# Design review: an antibody Fv against an EthD domain-containing protein

Target, an EthD domain-containing protein from Mycosphaerellales: MASSSSEGAYVTVSYPRTSTLEFNTDYYVNNHLAIVDKHWRQFGLKGWTVVHFPEGDASGQHTQAILHFDNVQQFEKAMAANIPEVMEDLKNYSNELPVRWYGKVLGRSG

Starting Fv: VH: QVQLQESGPGLVKPSQTLSLTCSFSGFSISDPYTGAGWIRQPSGKGLEWLAHINEHGYISYNPSLKSRLTISKDTSKNQVSLKITSVTAADTAVYFCAHLRKIGKTKEYWGQGTLVTVSS VL: DIQMTQSTSSLSASVGDRVTITCRASQSISKVLNWYQQKPGKAVKLLIYYASSLQSGVPSRFSGSGSGTDYTLTISSLQQEDFATYFCQQILDVPYTFGQGTKLEIK

Predicted starting complex, target first:
Amino acid sequence: MASSSSEGAYVTVSYPRTSTLEFNTDYYVNNHLAIVDKHWRQFGLKGWTVVHFPEGDASGQHTQAILHFDNVQQFEKAMAANIPEVMEDLKNYSNELPVRWYGKVLGRSG
Amino acid sequence: QVQLQESGPGLVKPSQTLSLTCSFSGFSISDPYTGAGWIRQPSGKGLEWLAHINEHGYISYNPSLKSRLTISKDTSKNQVSLKITSVTAADTAVYFCAHLRKIGKTKEYWGQGTLVTVSS
Amino acid sequence: DIQMTQSTSSLSASVGDRVTITCRASQSISKVLNWYQQKPGKAVKLLIYYASSLQSGVPSRFSGSGSGTDYTLTISSLQQEDFATYFCQQILDVPYTFGQGTKLEIK
Repeated sequence: MASSSSEGAYVTVSYPRTSTLEFNTDYYVNNHLAIVDKHWRQFGLKGWTVVHFPEGDASGQHTQAILHFDNVQQFEKAMAANIPEVMEDLKNYSNELPVRWYGKVLGRSG
Repeated sequence: QVQLQESGPGLVKPSQTLSLTCSFSGFSISDPYTGAGWIRQPSGKGLEWLAHINEHGYISYNPSLKSRLTISKDTSKNQVSLKITSVTAADTAVYFCAHLRKIGKTKEYWGQGTLVTVSS
Repeated sequence: DIQMTQSTSSLSASVGDRVTITCRASQSISKVLNWYQQKPGKAVKLLIYYASSLQSGVPSRFSGSGSGTDYTLTISSLQQEDFATYFCQQILDVPYTFGQGTKLEIK
């Protein structure tokens, strides 16, 4: 039986560690995510977590943002809105594009 | 050079299924932050958004038509398709596909459209 | 559904004129709005996204403004190629509805 959309969704935006990646982690956390939070709250963004993976980590990733929305449809609406301050900010912290994937929240503590 | 080409049947009989295909060149429908969608315009009328699919296969439909619509993609052919079941004269329109990429400076391109007439 | 209204269906103007086309949403759409140009037999072109951001390759004589429910597209000095139909579209919520269009005709 399908669960209610009120449980939320986590959207992972991940930057793979490649030999050519140049990534400004301080700007991403302190500037970019502040911009995202400001503009995407209207679409149901409830919070975010940014993690960094050390060189040689088995995941193959450099940095991930985990975004908490009410549902994946709200993330897709935020993307469709195409807010320039958010979408054009990539050049200020990364020379490469992220990948993303979606998770429906089935449970959490706290 | 980004190019979009709609392909459709031209004429469809009432109650049948209308099938449309959009072929893309100059980019991949699997590129990050890429989406494709369908919009239609009945003769002398406004535009109606139908459906959208992104590079991950996430789909949005116009709720008023959702029960009759199916959007899909074929990444090996770089194509996006739309099916509309149980067509009536109200489905007679020019059908456009559109592509957009929403990272960095946004770019959105539409095809020139293909006319589909629903007639006995 | 969010309704988009372009109260003027047709405008007549001359080359060189300043033209303003309006669009009203049935609820606040927080600038999440696109403007398009359509000419017969041609692909529809995105002009402006997020109410005021110009798409690459669109002439600077096009500009957009507005907030809340009221939005405008302005063409500062009409050129011969600008005679077309203009549509607004909200991208805040599914279905992503369009205005009815405003046809800009030669006076």

The site is largely helical, taking in Gln42, Phe43 and much of the stretch from Val72 to Leu90. Beside the helices lie a loop bearing Leu97 and Pro98 and a strand bearing Arg100. Charged residues, including Glu76, Lys77 and Glu88, interrupt the nonpolar surface.

Binder residues are marked HC (heavy chain) or LC (light chain), and unmarked residues belong to the target. Numbering is sequential along each chain and follows no antibody scheme. All structures and binding effects here are model predictions, not experimental findings. Each trial modifies the best design so far, called the reference.

## The helical face and its neighbouring loops

Trial 1 combines HC p.Tyr58Trp with LC p.Tyr50Val. HC Tyr58 lies against Val72, Gln73 and Glu76, while LC Tyr50 covers Ile83 and Pro84. Following these swaps, the target is predicted to be bound far worse than by the reference. The variant cannot be placed reliably on the target, so its contacts are unknown. A bulkier ring may fit the helix poorly, or valine may be too short to replace tyrosine.

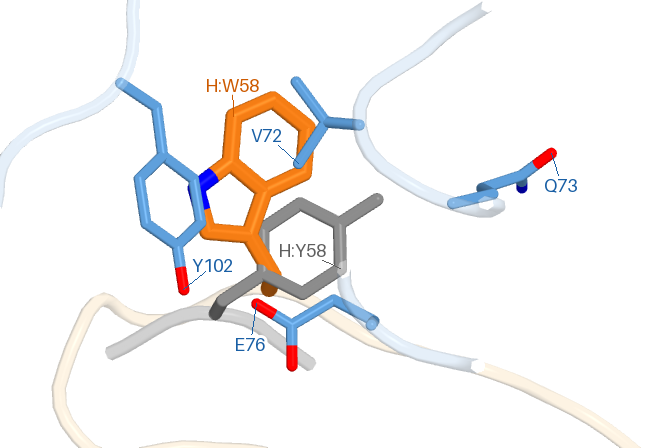
HC p.Tyr58Trp, with the old side chain gray, the new one orange, and target residues Val72, Gln73, Glu76 and Tyr102 blue. In every panel, a dashed line is a polar contact in that particular model; only those that persist from model to model count as bonds in the text.

Trial 2 makes HC p.Ile103Thr and HC p.Gly104Asp in CDR-H3. The isoleucine contacts Leu90 and Leu97, and the glycine shares a backbone hydrogen bond with Met87. Introducing the pair is expected to lower binding. Threonine keeps Leu97 but loses Leu90, while aspartate loses the bond and only grazes Met87, Glu88 and Lys91. Added polarity beside a hydrophobic patch is a plausible cause, though neither swap is isolated.

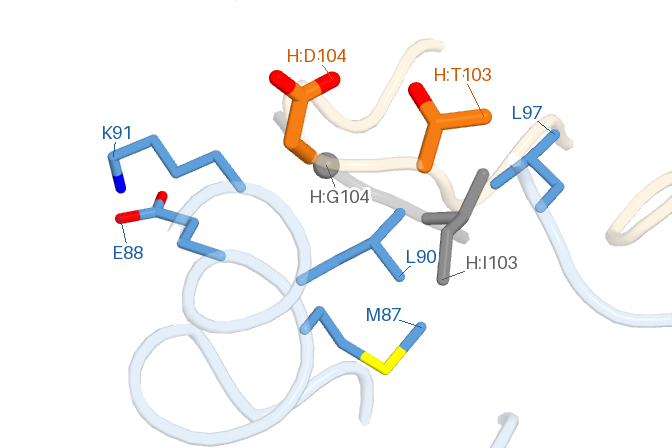
HC p.Ile103Thr and HC p.Gly104Asp with target residues Met87, Glu88, Leu90, Lys91 and Leu97.

Trial 3 tests HC p.Asn54Tyr, replacing a CDR-H2 residue that hydrogen-bonds to Glu76. Grafting it onto the reference leaves the modelled grip about unchanged, and the starting design stays. The tyrosine merely brushes Glu76 and Ala80, which suggests that the original bond contributes little, perhaps because water can satisfy the glutamate equally well.

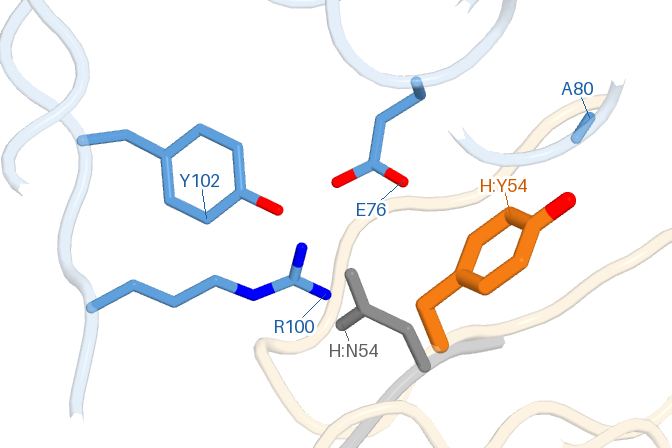
HC p.Asn54Tyr with target residues Glu76, Ala80, Arg100 and Tyr102.

Trial 4 tests HC p.Thr106Tyr, where the threonine both touches and hydrogen-bonds to Asn82. Computationally, this binder compares favorably with the reference, and it takes over that role. The tyrosine rests on Asn82 without the bond. Meanwhile HC Lys102 leaves Ala80 and Asn82, and LC Tyr49 leaves Pro84. A broad ring may cover the loop better, but these contact changes do not explain the gain.

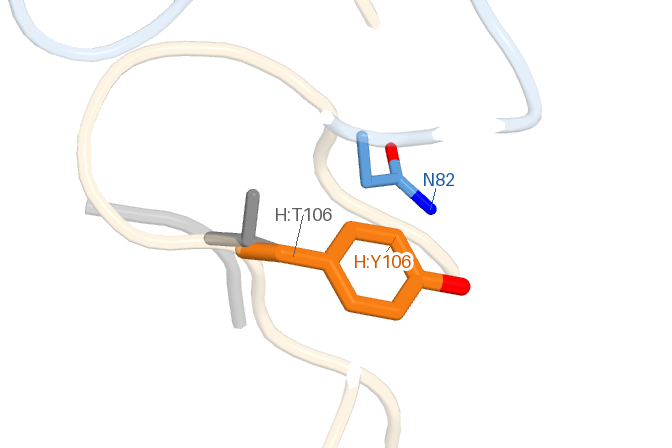
HC p.Thr106Tyr with target residue Asn82.

## The light-chain edge and CDR-H2

Trial 5 pairs LC p.Ser30Asn with LC p.Ile91Asn. In the current reference, the serine only just reaches Gln42 and the isoleucine sits against Ala80. Against the target, the variant is predicted to perform better, and both swaps are carried forward. LC Asn30 hydrogen-bonds to Gln42, and LC Asn91 to the backbone of Ala80. Nearby, LC Leu92 picks up Phe43 and LC Tyr96 picks up Ala80. The amides seem to have suitable reach for these polar partners, although either could account for the gain.

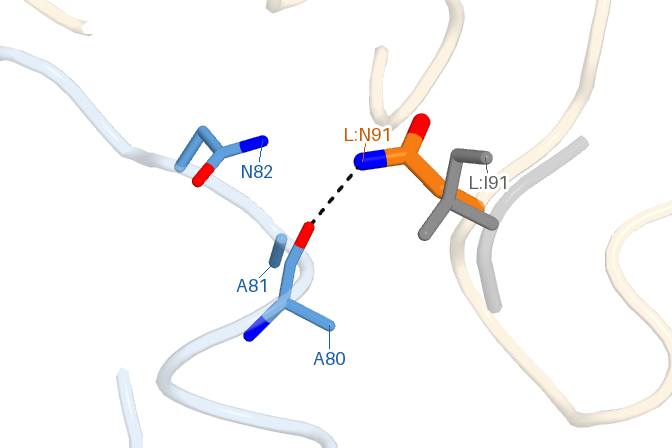
LC p.Ile91Asn with target residues Ala80, Ala81 and Asn82.

Trial 6 combines HC p.His56Leu with LC p.Asp93Asn. The histidine lies against Arg100 and hydrogen-bonds to its backbone, and the aspartate forms a salt bridge with Lys77. Following these swaps, the target is predicted to be bound better, making this variant the reference.

HC Leu56 now spans Arg100 and Tyr102, while LC Asn93 holds Lys77 through a hydrogen bond. HC Tyr33 gains contact with Met87, and LC Tyr96 loses Ala80. Leucine plausibly suits the target's aromatic ring and the aliphatic stem of its arginine. Giving up the salt bridge may cost little, since a neutral amide sheds water more easily than a carboxylate. The credit belongs to the pair.

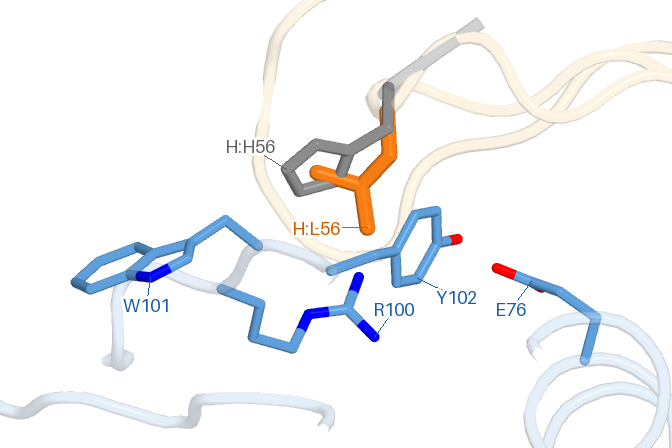
HC p.His56Leu with target residues Glu76, Arg100, Trp101 and Tyr102.

Trial 7 makes HC p.Tyr58Ser and LC p.Asn91Asp. The tyrosine covers Val72, Gln73 and Glu76, and the asparagine bonds to the Ala80 backbone. Introducing both is expected to lower binding sharply, so neither is kept. No dependable complex emerges to show why. Serine removes the ring's packing surface, and aspartate cannot donate a hydrogen bond to a backbone carbonyl, so either could be responsible.

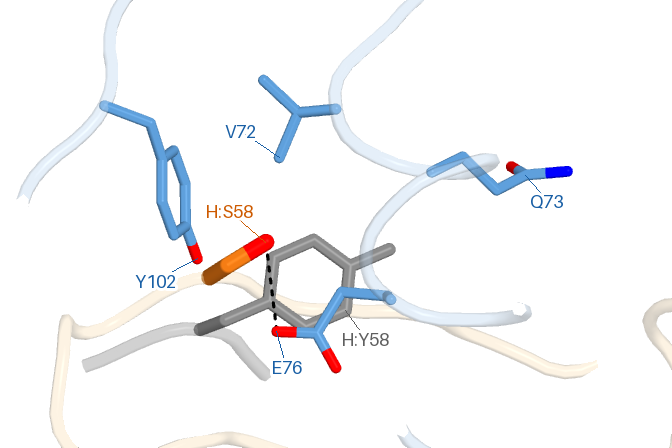
HC p.Tyr58Ser with target residues Val72, Gln73, Glu76 and Tyr102.

## The patch around Met87 and Leu97

Trial 8 tests HC p.Tyr33Met in CDR-H1. The tyrosine nestles among Met79, Met87, Leu97, Pro98 and Arg100. Grafting this swap onto the reference loosens its modelled grip. The new side chain retains only Pro98 and Arg100, and an added contact between HC Ile103 and Pro98 does not compensate. The ring probably bridges helix, loop and strand in a way that a narrow, flexible chain cannot.

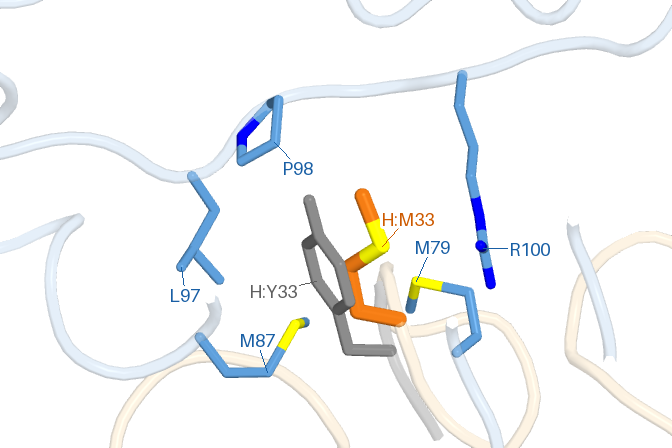
HC p.Tyr33Met with target residues Met79, Met87, Leu97, Pro98 and Arg100.

Trial 9 pairs HC p.Lys102Gly with HC p.Gly104Asp. The lysine leans on Met79, and HC Gly104 bonds backbone to backbone with Met87. Computationally, this binder compares unfavorably with the reference. HC Gly102 scarcely reaches Met79, Asn82 and Met87, and HC Tyr33 loses Met87. HC Asp104 keeps the backbone bond this time, so losing that bond cannot explain both trials containing it. Lost lysine packing, a more flexible loop or negative charge near Glu88 could each contribute.

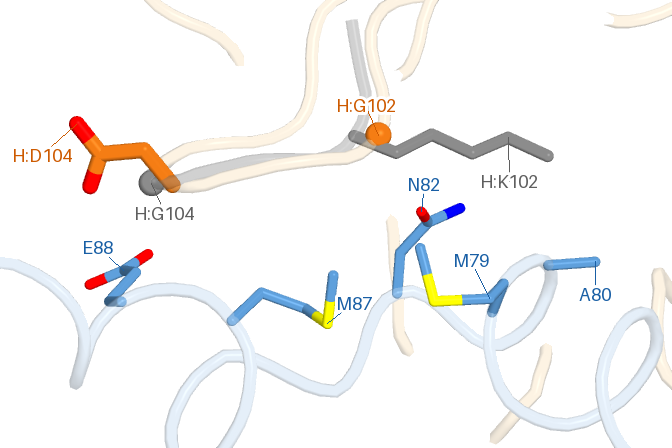
HC p.Lys102Gly and HC p.Gly104Asp with target residues Met79, Ala80, Asn82, Met87 and Glu88.

Trial 10 tests HC p.Tyr33Ile, again replacing the ring that links Met79 and Met87 to Leu97, Pro98 and Arg100. Against the target, this variant is predicted to perform far worse than the reference. Isoleucine reaches only Leu97, and the effect spreads: HC Pro32 loses Leu97 and HC Ile103 loses Leu90. Taken with the methionine result, this suggests that hydrophobicity alone is insufficient, and that a short, branched side chain fills the space especially poorly.

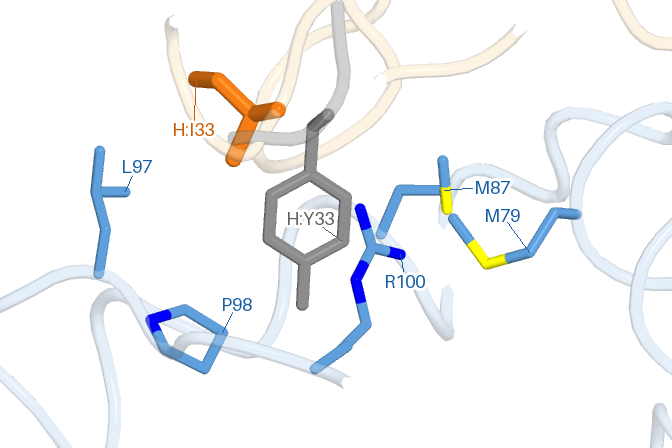
HC p.Tyr33Ile with target residues Met79, Met87, Leu97, Pro98 and Arg100.

Trial 11 combines HC p.Pro32Ser with HC p.Ile103Tyr. Both original residues touch Leu97, and the isoleucine also meets Leu90. Following these swaps, the target is predicted to be bound far worse than by the reference. Serine only skims Pro98 and Arg100. The new tyrosine misses Leu90 and lies against Met87, Leu97, Pro98 and Arg100. HC Lys102 gains a hydrogen bond to the Met79 backbone, while HC Tyr33 loses Met87. The added ring may be competing for surface that HC Tyr33 already covers.

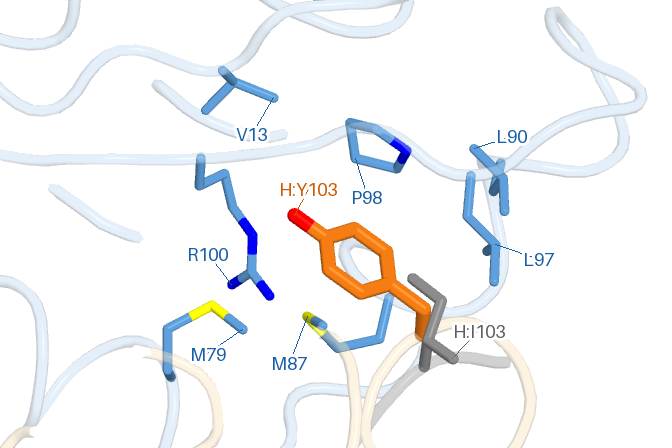
HC p.Ile103Tyr with target residues including Met79, Met87, Leu90, Leu97, Pro98 and Arg100.

## The rim, from Phe43 to the loops and strand

Trial 12 makes LC p.Leu92Asp and LC p.Asn93Thr in CDR-L3. The leucine rests on Phe43 and Lys77, and the asparagine hydrogen-bonds to Lys77. Introducing the pair is expected to lower binding greatly. Both replacements make only glancing contact with Lys77, and the Fv shifts, separating HC Tyr58 from Gln73 and breaking the bond between LC Asn30 and Gln42. A carboxylate is probably a poor partner for Phe43 despite the nearby lysine, though threonine may share the blame.

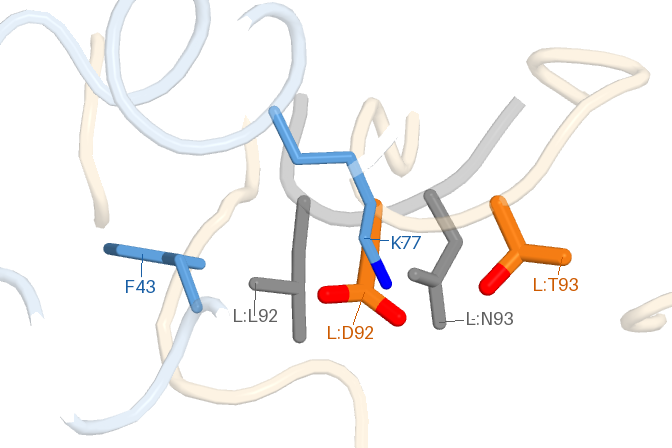
LC p.Leu92Asp and LC p.Asn93Thr with target residues Phe43 and Lys77.

Trial 13 pairs HC p.Tyr106Phe with LC p.Tyr50Lys. HC Tyr106 lies on Asn82, and LC Tyr50 on Ile83 and Pro84. Grafting these swaps onto the reference severely loosens its modelled grip, leaving no trustworthy bound arrangement. Placing a charge against nonpolar residues is chemically more drastic than removing a hydroxyl, but the trial cannot separate the effects.

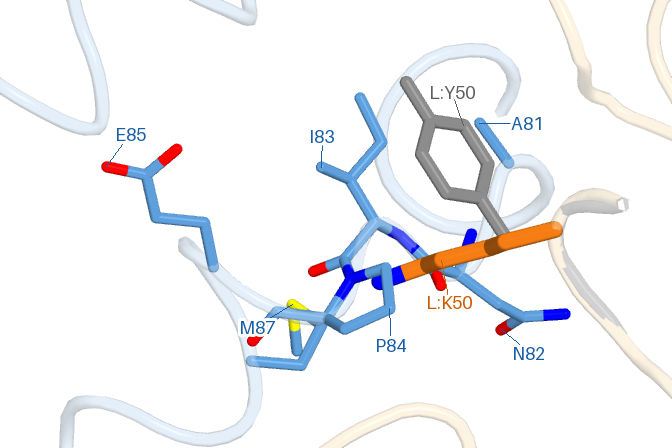
LC p.Tyr50Lys, overlaid on the reference pose, with target residues Ala81, Asn82, Ile83, Pro84, Glu85 and Met87.

Trial 14 tests HC p.Pro32Ser alone, replacing the proline that touches Leu97. Computationally, this binder compares unfavorably with the reference. A backbone hydrogen bond links the serine to Arg100, and HC Lys102 bonds to Asn82, but the proline's Leu97 contact is gone and HC Tyr33 again loses Met87. Proline's rigidity may help position the neighbouring ring. The drop is smaller than in trial 11, implying that HC p.Ile103Tyr adds a penalty there.

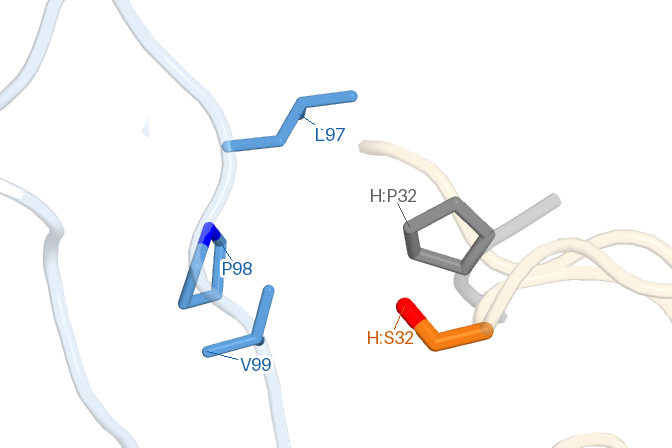
HC p.Pro32Ser with target residues Leu97, Pro98 and Val99.

Trial 15 tests LC p.Tyr49Thr, at a framework position that hydrogen-bonds to Glu88. Against the target, the variant is predicted to perform worse than the reference. Threonine makes no consistent target contact, probably because its hydroxyl falls short of the glutamate. HC Lys105 switches from resting against Glu88 to forming a salt bridge with it, which does not make up the loss.

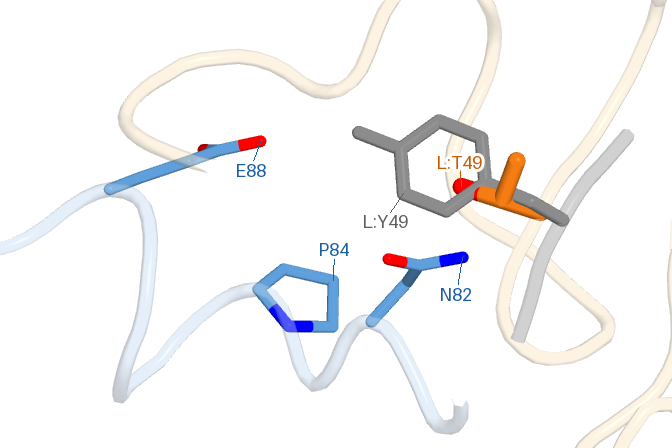
LC p.Tyr49Thr with target residues Asn82, Pro84 and Glu88.

Trial 16 combines HC p.Leu56Val with LC p.Tyr50Asp. The leucine contacts Arg100 and Tyr102, and LC Tyr50 covers Ile83 and Pro84. Following these swaps, the target is predicted to be bound far worse than by the reference. The complex is too uncertain for its contacts to be read. Valine may fall short of the strand, and aspartate is probably ill suited to the nonpolar surface.

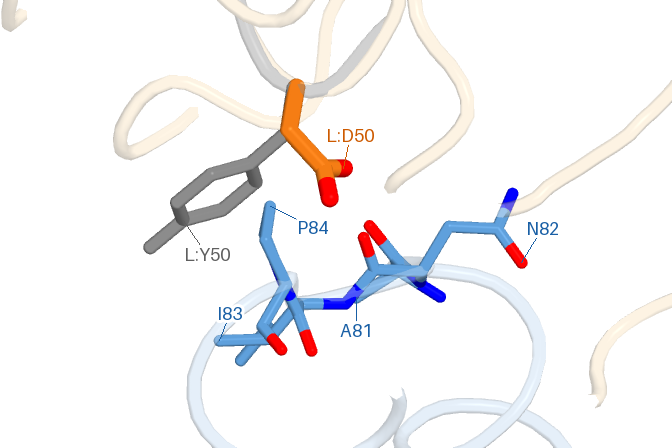
LC p.Tyr50Asp, overlaid on the reference pose, with target residues Ala81, Asn82, Ile83 and Pro84.

## The whole interface

The best design is the reference set in trial 6, which is predicted to bind far better than the start and has a confidently modelled interface. It carries HC p.His56Leu, HC p.Thr106Tyr, LC p.Ser30Asn, LC p.Ile91Asn and LC p.Asp93Asn.

Final Fv: VH: QVQLQESGPGLVKPSQTLSLTCSFSGFSISDPYTGAGWIRQPSGKGLEWLAHINELGYISYNPSLKSRLTISKDTSKNQVSLKITSVTAADTAVYFCAHLRKIGKYKEYWGQGTLVTVSS VL: DIQMTQSTSSLSASVGDRVTITCRASQSINKVLNWYQQKPGKAVKLLIYYASSLQSGVPSRFSGSGSGTDYTLTISSLQQEDFATYFCQQNLNVPYTFGQGTKLEIK

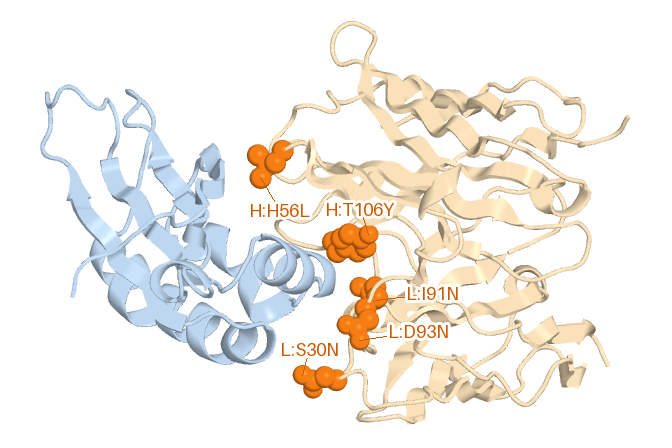
The final complex, with the target pale blue, the binder pale orange and side chains that differ from the start as orange spheres.

The predictions favor close nonpolar packing around Met87 and Leu97, with aromatic and neutral polar side chains around it. Single swaps give the clearest support for a broad ring at HC 33, proline at HC 32, tyrosine at HC 106 over Asn82, and tyrosine at LC 49 reaching Glu88. HC 54 accepts either asparagine or tyrosine.

Paired swaps point, less certainly, to leucine at HC 56 and LC 92, isoleucine at HC 103, lysine at HC 102 and glycine at HC 104. They also favor asparagines at LC 30, LC 91 and LC 93, facing Gln42, the Ala80 backbone and Lys77. HC Tyr58 and LC Tyr50 look worth keeping, since every variant replacing either has far worse predicted binding, although each carries another swap too.

The predictions disfavor replacing HC Tyr33 with an aliphatic side chain or crowding it with a ring at HC 103. They also go against every tested pair that puts aspartate at HC 104, LC 50, LC 91 or LC 92, or lysine at LC 50. Where a swap gives up close packing, a new hydrogen bond alone is a poor reason to expect tighter binding.